Engineer: Which surface of the target, a DUF3221 domain-containing protein from Ignatzschineria, does this antibody Fv cover?

The target sequence: MKKLMLIGSTLLLLAGCATGLEDGLGSYSGKGKVVSIVMNEEGNSEIDVETADKKHIPVIVSGEATVYPGQEVSIKRNSRGFGSVTAL

The starting heavy and light chains: VH: QVQLQQSGPRLVRPSQTLSLTCAISGDSVTRSSVFWSWIRQSPSRGLEWLGRTRKFSSWFNYYAVSVKSRITVNPDTSRNQFTLQLNSVTPEDTALYYCARSYVPSEDDDYLDYWGQGTLVTVSS VL: QSALTQPASVSGSPGQSITISCTGTSSEVENLGSVSWYQQHPDKAPKVLLYDVSKRPSGVSSRFSGSKSGNTASLTISGLQAEDQADYHCSSITDSGNLVFGGGTKLTVL

Backbone model:
């Protein structure tokens, strides 16, 4: 972390730390590996996907998940956190 | 019946941390179909969403850009509550603070169905 | 700064119908999607009246109805009653996932 701060702007390196917002909401498309799947009380699947840079992307998929933990996947998520998680 | 009961100080000095607590009855802070939110209200800005938290595999926090550098929302499962911490406050943070539950049953439904009673917080020396 | 514009005030007499508008004013809400409406009496927390434009939670009177045309949502209160005197707020979620509120409308019942 400290070495990376010396390479770039200090403000940019601090903005890259894992603190809150940007990882949970908003439209997102990307790839990763499924960490966990939980079915919620509404009958939807809540899927946690870890990206290559170790960020966690929560996605809500309507109904039962068609993927399982450890699987490499593609994600498409809308601004409300709902979307699809598809096996690669 | 879900009820949200707020507590915390009503006067905070500039540069200090504002801390508020929201105790939940009739529901669990770990309920997976909801978010636990903080909103504030002032004459100059009206209602302003600050952030929310939700339980997936771990806790995910969602913060408004305007406060994301200063805000933390912390769940406490053992006491069935969640807290707001807002660091480095200024008089511009003077507002009526609410906690609320966001109910999100589907991709088109996201609304604040239960609100706490409100806590007027004044930031002044 | 609100991405949703509401009239500052509206008024009506008991028994009449009134309509409060909520218009998206930025590109993030240009195609206004899901809209919620909240009623707030003085010194009270807001209470949800409608969600997803026109859906009513259990316990909300059918006198409250909602619609949307283009980028403007409307709350209609029919059979206006004295207890309807309150502030009304619309709300939506931006494309970036932020929850936003309109500036609020003060309804006066004459």
């Amino acid at each position: 972390m400290k070495k990376l701060m010396l390479i770039g702007s200090t403000l940019l390196l601090l903005a890259g730390c894992a603190t809150g917002l940007e990882d949970g909401l908003g439209s997102y498309s990307g790839k990763g590996k499924v960490v966990s799947i939980v079915m919620n009380e509404e009958g939807n699947s809540e899927i946690d996907v870890e990206t290559a840079d170790k960020k966690h992307i929560p996605v809500i998929v309507s109904g039962e998940a068609t993927v399982y933990p450890g699987q490499e996947v593609s994600i498409k998520r809308n601004s409300r956190g709902f979307g699809s998680v598809t096996a690669l | 019946q879900v009820q949200l009961q707020q507590s915390g100080p009503r006067l905070v000095r500039p540069s200090q941390t504002l801390s508020l607590t929201c105790a939940i009855s009739g529901d669990s802070v770990t309920r997976s179909s909801v978010f636990w939110s903080w909103i504030r209200q002032s004459p100059s800005r009206g209602l302003e969403w600050l952030g929310r938290t939700r339980k997936f595999s771990s806790w995910f926090n969602y913060y408004a850009v305007s406060v994301k550098s200063r805000i933390t929302v912390n769940p406490d499962t053992s006491r069935n509550q969640f807290t707001l911490q807002l660091n480095s406050v200024t008089p511009e943070d003077t507002a009526l603070y609410y906690c609320a539950r966001s109910y999100v049953p589907s991709e088109d439904d996201d609304y604040l169905d239960y609100w706490g009673q409100g806590t007027l917080v004044t930031v002044s020396s | 700064q609100s991405a949703l514009t509401q009239p500052a005030s509206v008024s009506g007499s008991p028994g009449q119908s009134i309509t409060i508008s909520c218009t998206g004013t930025s590109s993030e809400v240009e195609n206004l999607g899901s809209v919620s409406w909240y009623q707030q009496h003085p010194d009270k927390a807001p209470k949800v009246l409608l969600y997803d434009v026109s859906k009513r939670p259990s316990g909300v009177s059918s006198r409250f109805s909602g619609s949307k045309s283009g980028n403007t949502a409307s709350l209609t209160i029919s059979g206006l009653q004295a207890e309807d005197q309150a502030d009304y707020h619309c709300s939506s979620i931006t494309d970036s996932g932020n929850l936003v509120f309109g500036g609020g409308t003060k309804l006066t019942v004459l």

Analyst: It covers several strands and adjoining loops, including the target's acidic E41, E42 and E46, hydrophobic L25, P58, I60 and F82, and basic R80. Numbering runs sequentially along each chain, without an antibody scheme. All structures and binding effects here are computed, not measured.

Engineer: How does a variant with S to Y at heavy position 33, D to Y at heavy 108 and D to G at light 95 compare with the start?

Analyst: It is predicted to bind more weakly, so the start remains the current lead. The original residues only graze the target: heavy S33 at the acidic patch, heavy D108 at R80 and light D95 around S79. The variant has no reliable pose, and no single swap can be blamed.

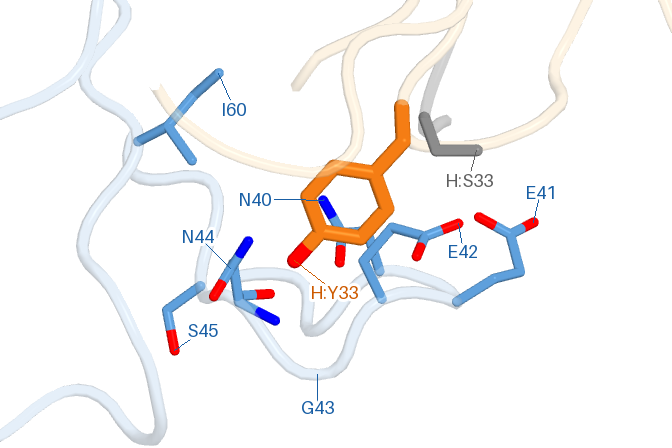
Heavy S to Y at 33, overlaid on the earlier pose near target E41, E42 and N44, with the old side chain gray, the new orange and target residues blue. These views use one predicted model apiece and draw its polar contacts as dashes; the discussion ignores those that don't recur across predictions.

Engineer: Does K to Y at heavy position 55 do anything to binding?

Analyst: Yes, it greatly strengthens predicted binding and becomes the current lead. The lysine only brushes target E46, and the tyrosine has no stable contact, but the pose shifts. Heavy S33 gains a hydrogen bond to target E42, heavy F35 settles against target R80, and heavy R52 approaches that same arginine. Contacts with target D48, P58 and L25 are lost. The benefit therefore seems indirect.

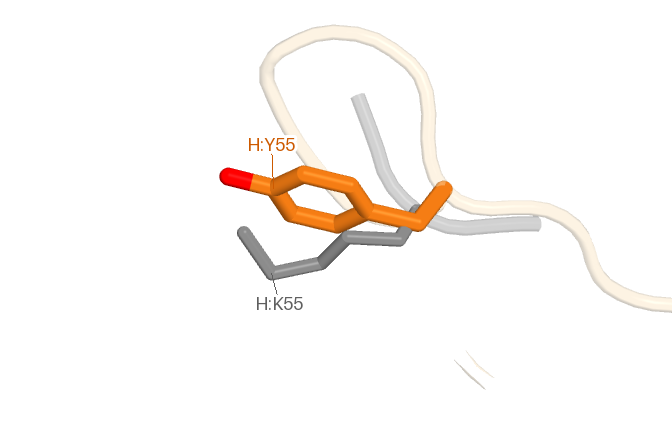
Heavy K to Y at 55, with the old binder overlaid on the new pose and no target residue close enough to draw.

Engineer: Any binding penalty from P to N at heavy 105, S to M at heavy 106 and G to D at light 97?

Analyst: Yes, a large predicted one. Heavy 105 loses its contacts with target E42 and N44, and light 97 its backbone hydrogen bond to target S79. In a shifted pose, heavy M106 meets target F82 and heavy D108 pairs with target R80, apparently without compensating. The swaps' individual effects are unresolved.

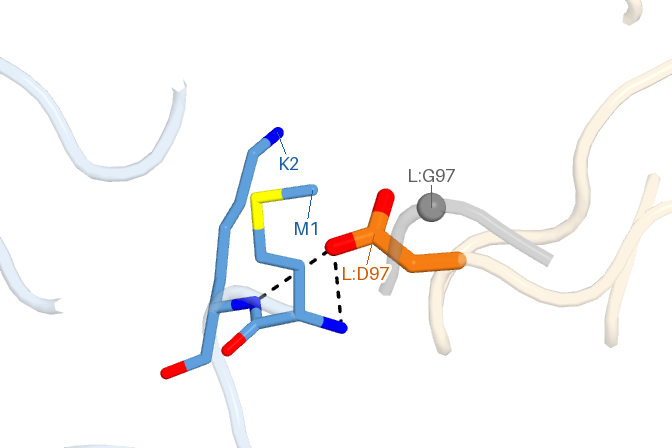
Light G to D at 97 near target M1 and K2, with the old binder overlaid on the new pose.

Engineer: Describe how the variant with S to N at heavy position 32 binds.

Analyst: Far more weakly than the current lead, by prediction. Serine hydrogen-bonds to target E46, whereas asparagine merely rests against it. The short hydroxyl probably meets the carboxylate in a geometry the longer amide cannot match.

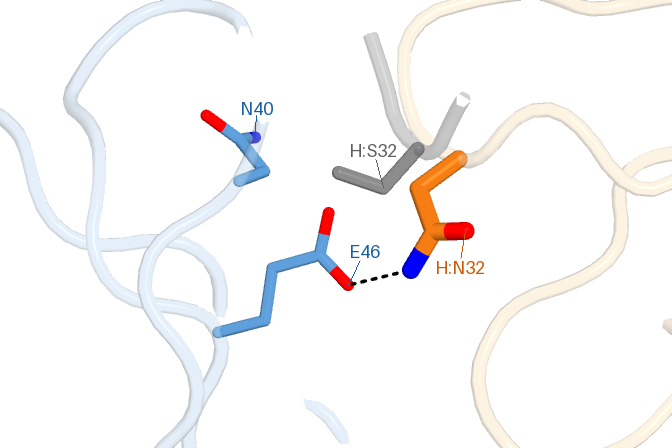
Heavy S to N at 32, with target N40 and E46.

Engineer: Does S to L at heavy position 106 affect binding?

Analyst: Yes, predicted binding weakens sharply. Serine skims target R80 and F82, and with leucine no dependable pose emerges. A bulky hydrophobic group may fit poorly in this loop.

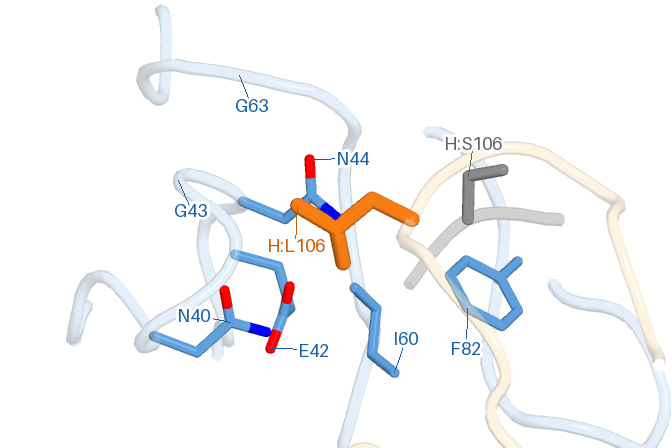
Heavy S to L at 106, overlaid on the earlier pose near target E42, N44 and F82.

Engineer: Any penalty from P to H at heavy position 105?

Analyst: Yes, a large one is predicted. Proline lies against target E42, and its backbone hydrogen-bonds to target N44. The histidine variant cannot be placed with confidence, perhaps because proline's rigid ring shapes the loop.

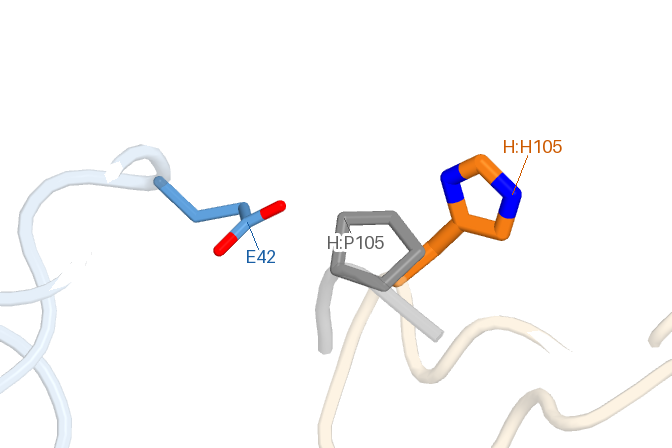
Heavy P to H at 105, with target E42.

Engineer: How does F to T at heavy position 60 compare?

Analyst: It is predicted to bind more tightly and becomes the current lead. Both side chains sit against target G24 and L25, so the contacts don't explain the gain.

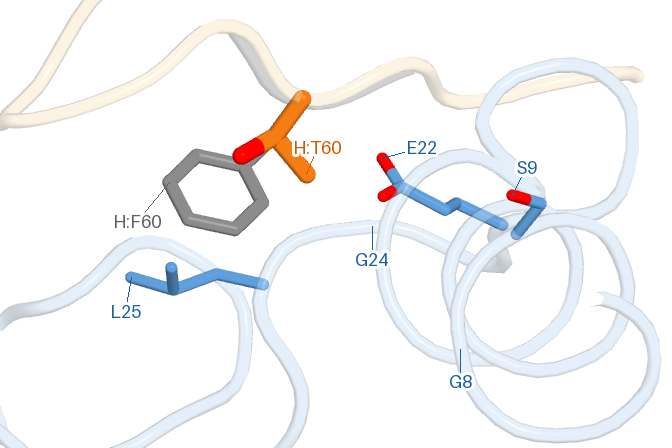
Heavy F to T at 60, with target E22, G24 and L25.

Engineer: Do F to L at heavy 56, T to Y at heavy 60 and I to V at light 93 together do anything?

Analyst: Yes, they strengthen predicted binding, and all three enter the current lead. Heavy L56 keeps target E46, P58 and I60 but releases L25 and V59, while heavy S57 leaves target P58. Heavy Y60 still covers target G24 and L25, and light V93 still meets target R80. A better fit is plausible, but no one swap earns the credit.

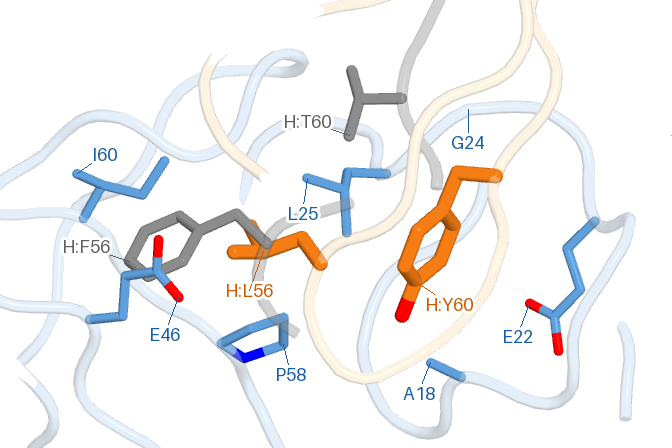
Heavy F to L at 56 and T to Y at 60, with target G24, L25, E46, P58 and I60.

Engineer: Any penalty from D to S at light position 95?

Analyst: None predicted, and no bonus either, so aspartate stays. Both residues hydrogen-bond to target S79 through the backbone, which probably makes the side chain less important.

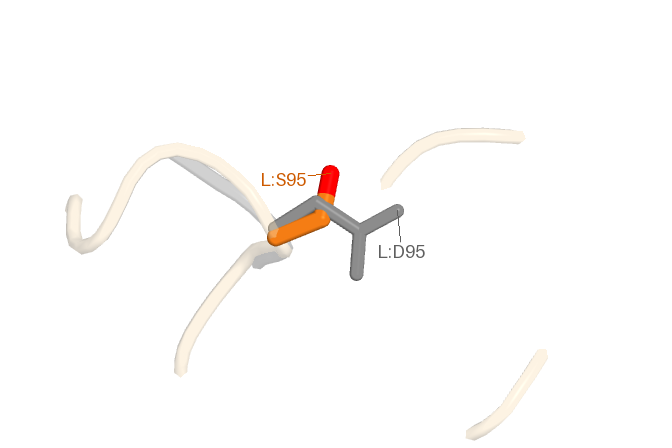
Light D to S at 95, with no target residue close enough to draw.

Engineer: Describe binding with W to G at heavy position 59.

Analyst: It is expected to be far weaker than the current lead's. Tryptophan only grazes target E22, yet the glycine variant has no trustworthy pose. The ring may support the binder's own loop, which glycine would loosen.

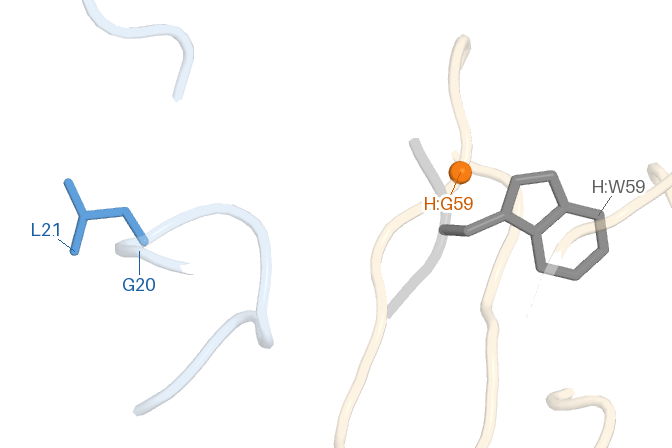
Heavy W to G at 59, with target G20 and L21.

Engineer: Does Y to F at heavy position 60 do anything at all?

Analyst: Not really; it is predicted to be neutral, and tyrosine stays. Either ring covers target G24 and L25, so the hydroxyl looks dispensable. The salt bridge from heavy K68 to target D23 disappears without evident cost.

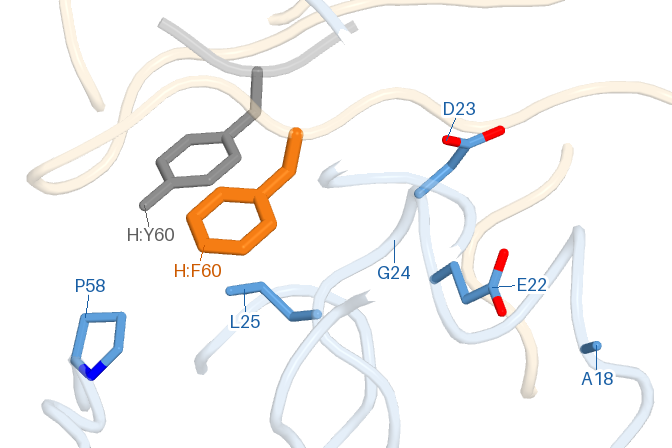
Heavy Y to F at 60, with target D23, G24 and L25.

Engineer: Any penalty from G to Q at light position 97?

Analyst: Yes, a large computed penalty. Glycine's backbone hydrogen-bonds to target S79. Glutamine touches and hydrogen-bonds to both target S79 and R80, but light V93 loses target R80 and light S96 loses its bond to target S79. The added side chain seems to displace its neighbours.

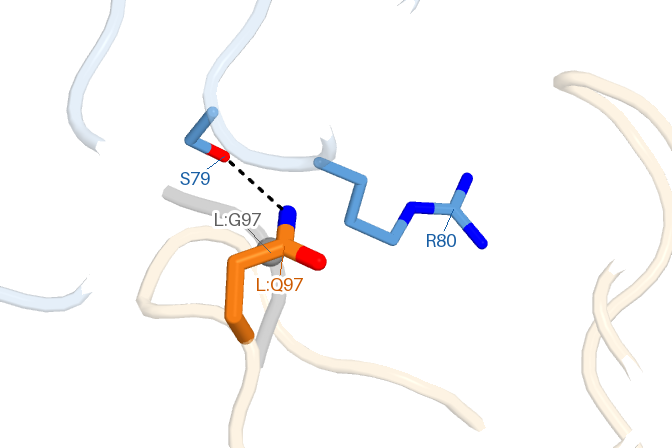
Light G to Q at 97, with target S79 and R80.

Engineer: How does the variant with R to D at heavy position 52 bind?

Analyst: More weakly than the current lead, as modelled. Arginine sits near target R80, so reversing its charge might seem helpful. But aspartate makes no lasting contact, and heavy E107 loses its backbone bond to target R80. The arginine may help organize the surrounding loops.

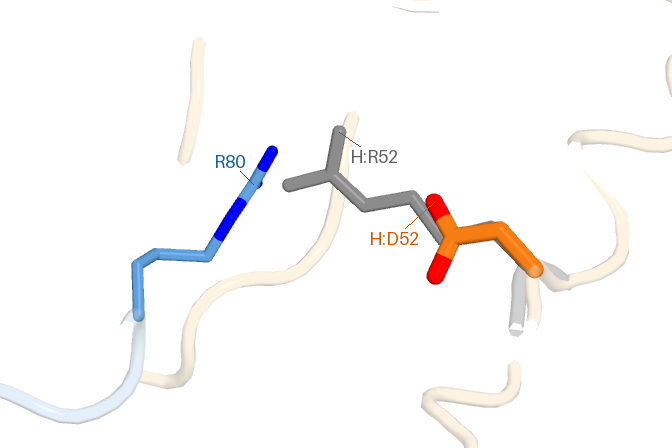
Heavy R to D at 52, with target R80.

Engineer: Does P to R at heavy position 105 change binding?

Analyst: Yes, it weakens predicted binding. Arginine preserves proline's contacts with target E42 and N44, although heavy E107 loses its hydrogen bond to target N78. Again, proline may matter for loop shape.

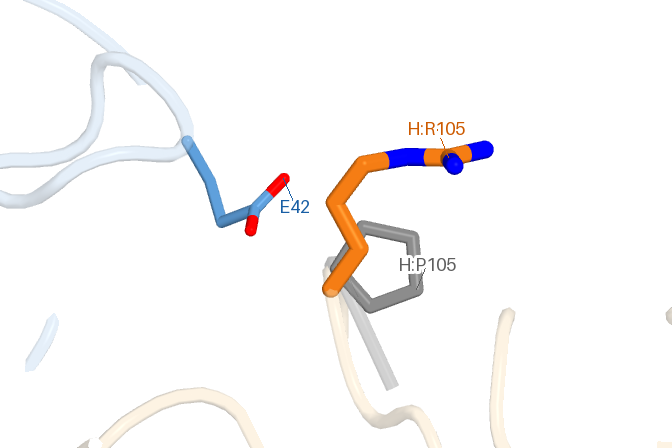
Heavy P to R at 105, with target E42.

Engineer: Any penalty from three heavy swaps, F to I at 35, Y to F at 60 and E to D at 107?

Analyst: Yes, one is predicted. Heavy F60 adds contact with target P58, and heavy D107 trades a backbone bond to target R80 for a salt bridge. However, heavy 35, R52 and D110 all lose touch with that arginine, and light S96 loses target S79. Disruption around target R80 is a plausible cause, though it cannot be assigned to one swap.

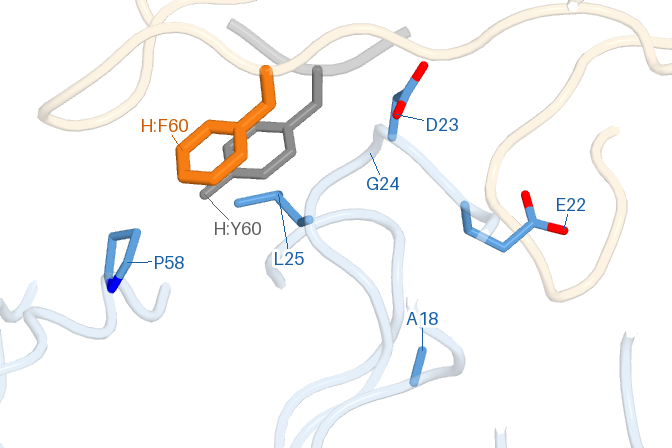
Heavy Y to F at 60, with target G24, L25 and P58.

Engineer: Describe binding with S to D at heavy position 106.

Analyst: It is predicted to match the current lead's, so serine stays. Both residues only brush target R80 and F82. Taken with the leucine result, this suggests small polar side chains fit here.

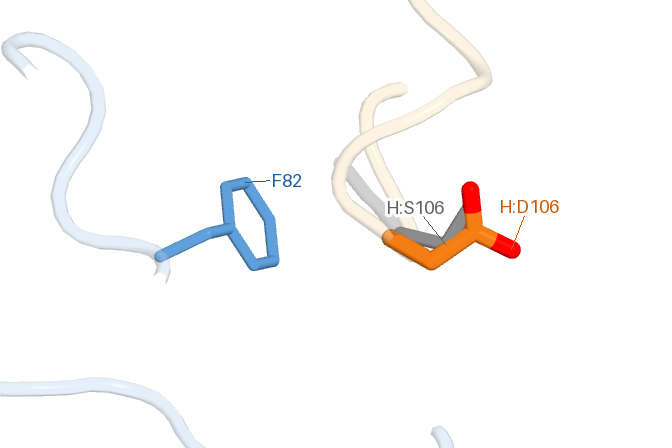
Heavy S to D at 106, with target F82.

Engineer: Does E to I at heavy position 107 do anything?

Analyst: Not really; predicted binding is about the same, and glutamate stays. Isoleucine loses the hydrogen bond to target N78 but keeps the backbone bond to target R80 and the contact with target F82, which appear sufficient.

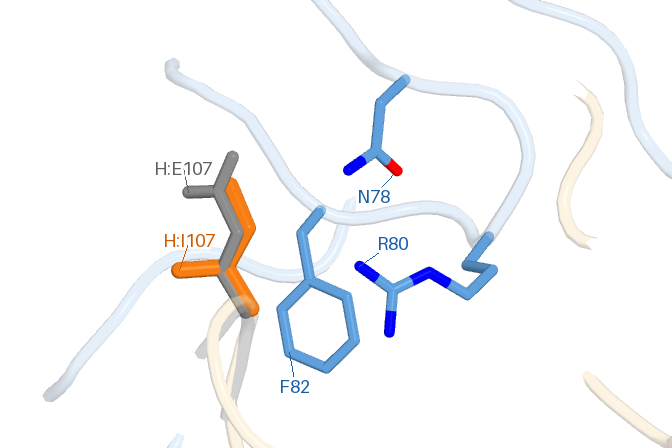
Heavy E to I at 107, with target N78, R80 and F82.

Engineer: Which design comes out best?

Analyst: The one with heavy Y55, L56 and Y60 and light V93, predicted to bind far more tightly than the start, in a confidently modelled pose.

Its sequences: VH: QVQLQQSGPRLVRPSQTLSLTCAISGDSVTRSSVFWSWIRQSPSRGLEWLGRTRYLSSWYNYYAVSVKSRITVNPDTSRNQFTLQLNSVTPEDTALYYCARSYVPSEDDDYLDYWGQGTLVTVSS VL: QSALTQPASVSGSPGQSITISCTGTSSEVENLGSVSWYQQHPDKAPKVLLYDVSKRPSGVSSRFSGSKSGNTASLTISGLQAEDQADYHCSSVTDSGNLVFGGGTKLTVL

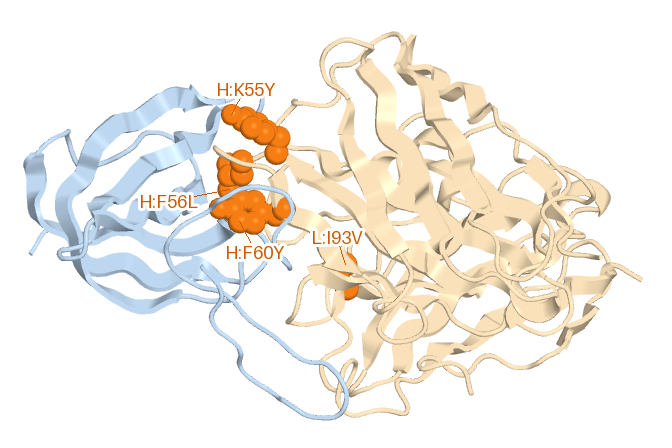
The whole final complex, with the target pale blue, the binder pale orange and side chains that differ from the start as orange spheres.

Engineer: What does this target want from a binder?

Analyst: The predictions favor surrounding target R80 with aromatic heavy F35, aliphatic light V93 and acidic heavy D110, while the backbone of light 95 to 97 holds target S79. The target's acidic patch takes basic heavy R31 and the hydroxyls of heavy S32, S33 and Y103. Hydrophobic heavy L56 covers target P58 and I60, and heavy V104 and E107 meet target F82.

They also favor residues that seem to set shape or pose: heavy R52, Y55, W59 and P105, and light G97. Heavy 60 and 107 and light 95 tolerate some variety. They argue against asparagine at heavy 32, aspartate at heavy 52, glycine at heavy 59, replacing heavy P105, hydrophobic bulk at heavy 106 and a long side chain at light 97, even one that adds hydrogen bonds.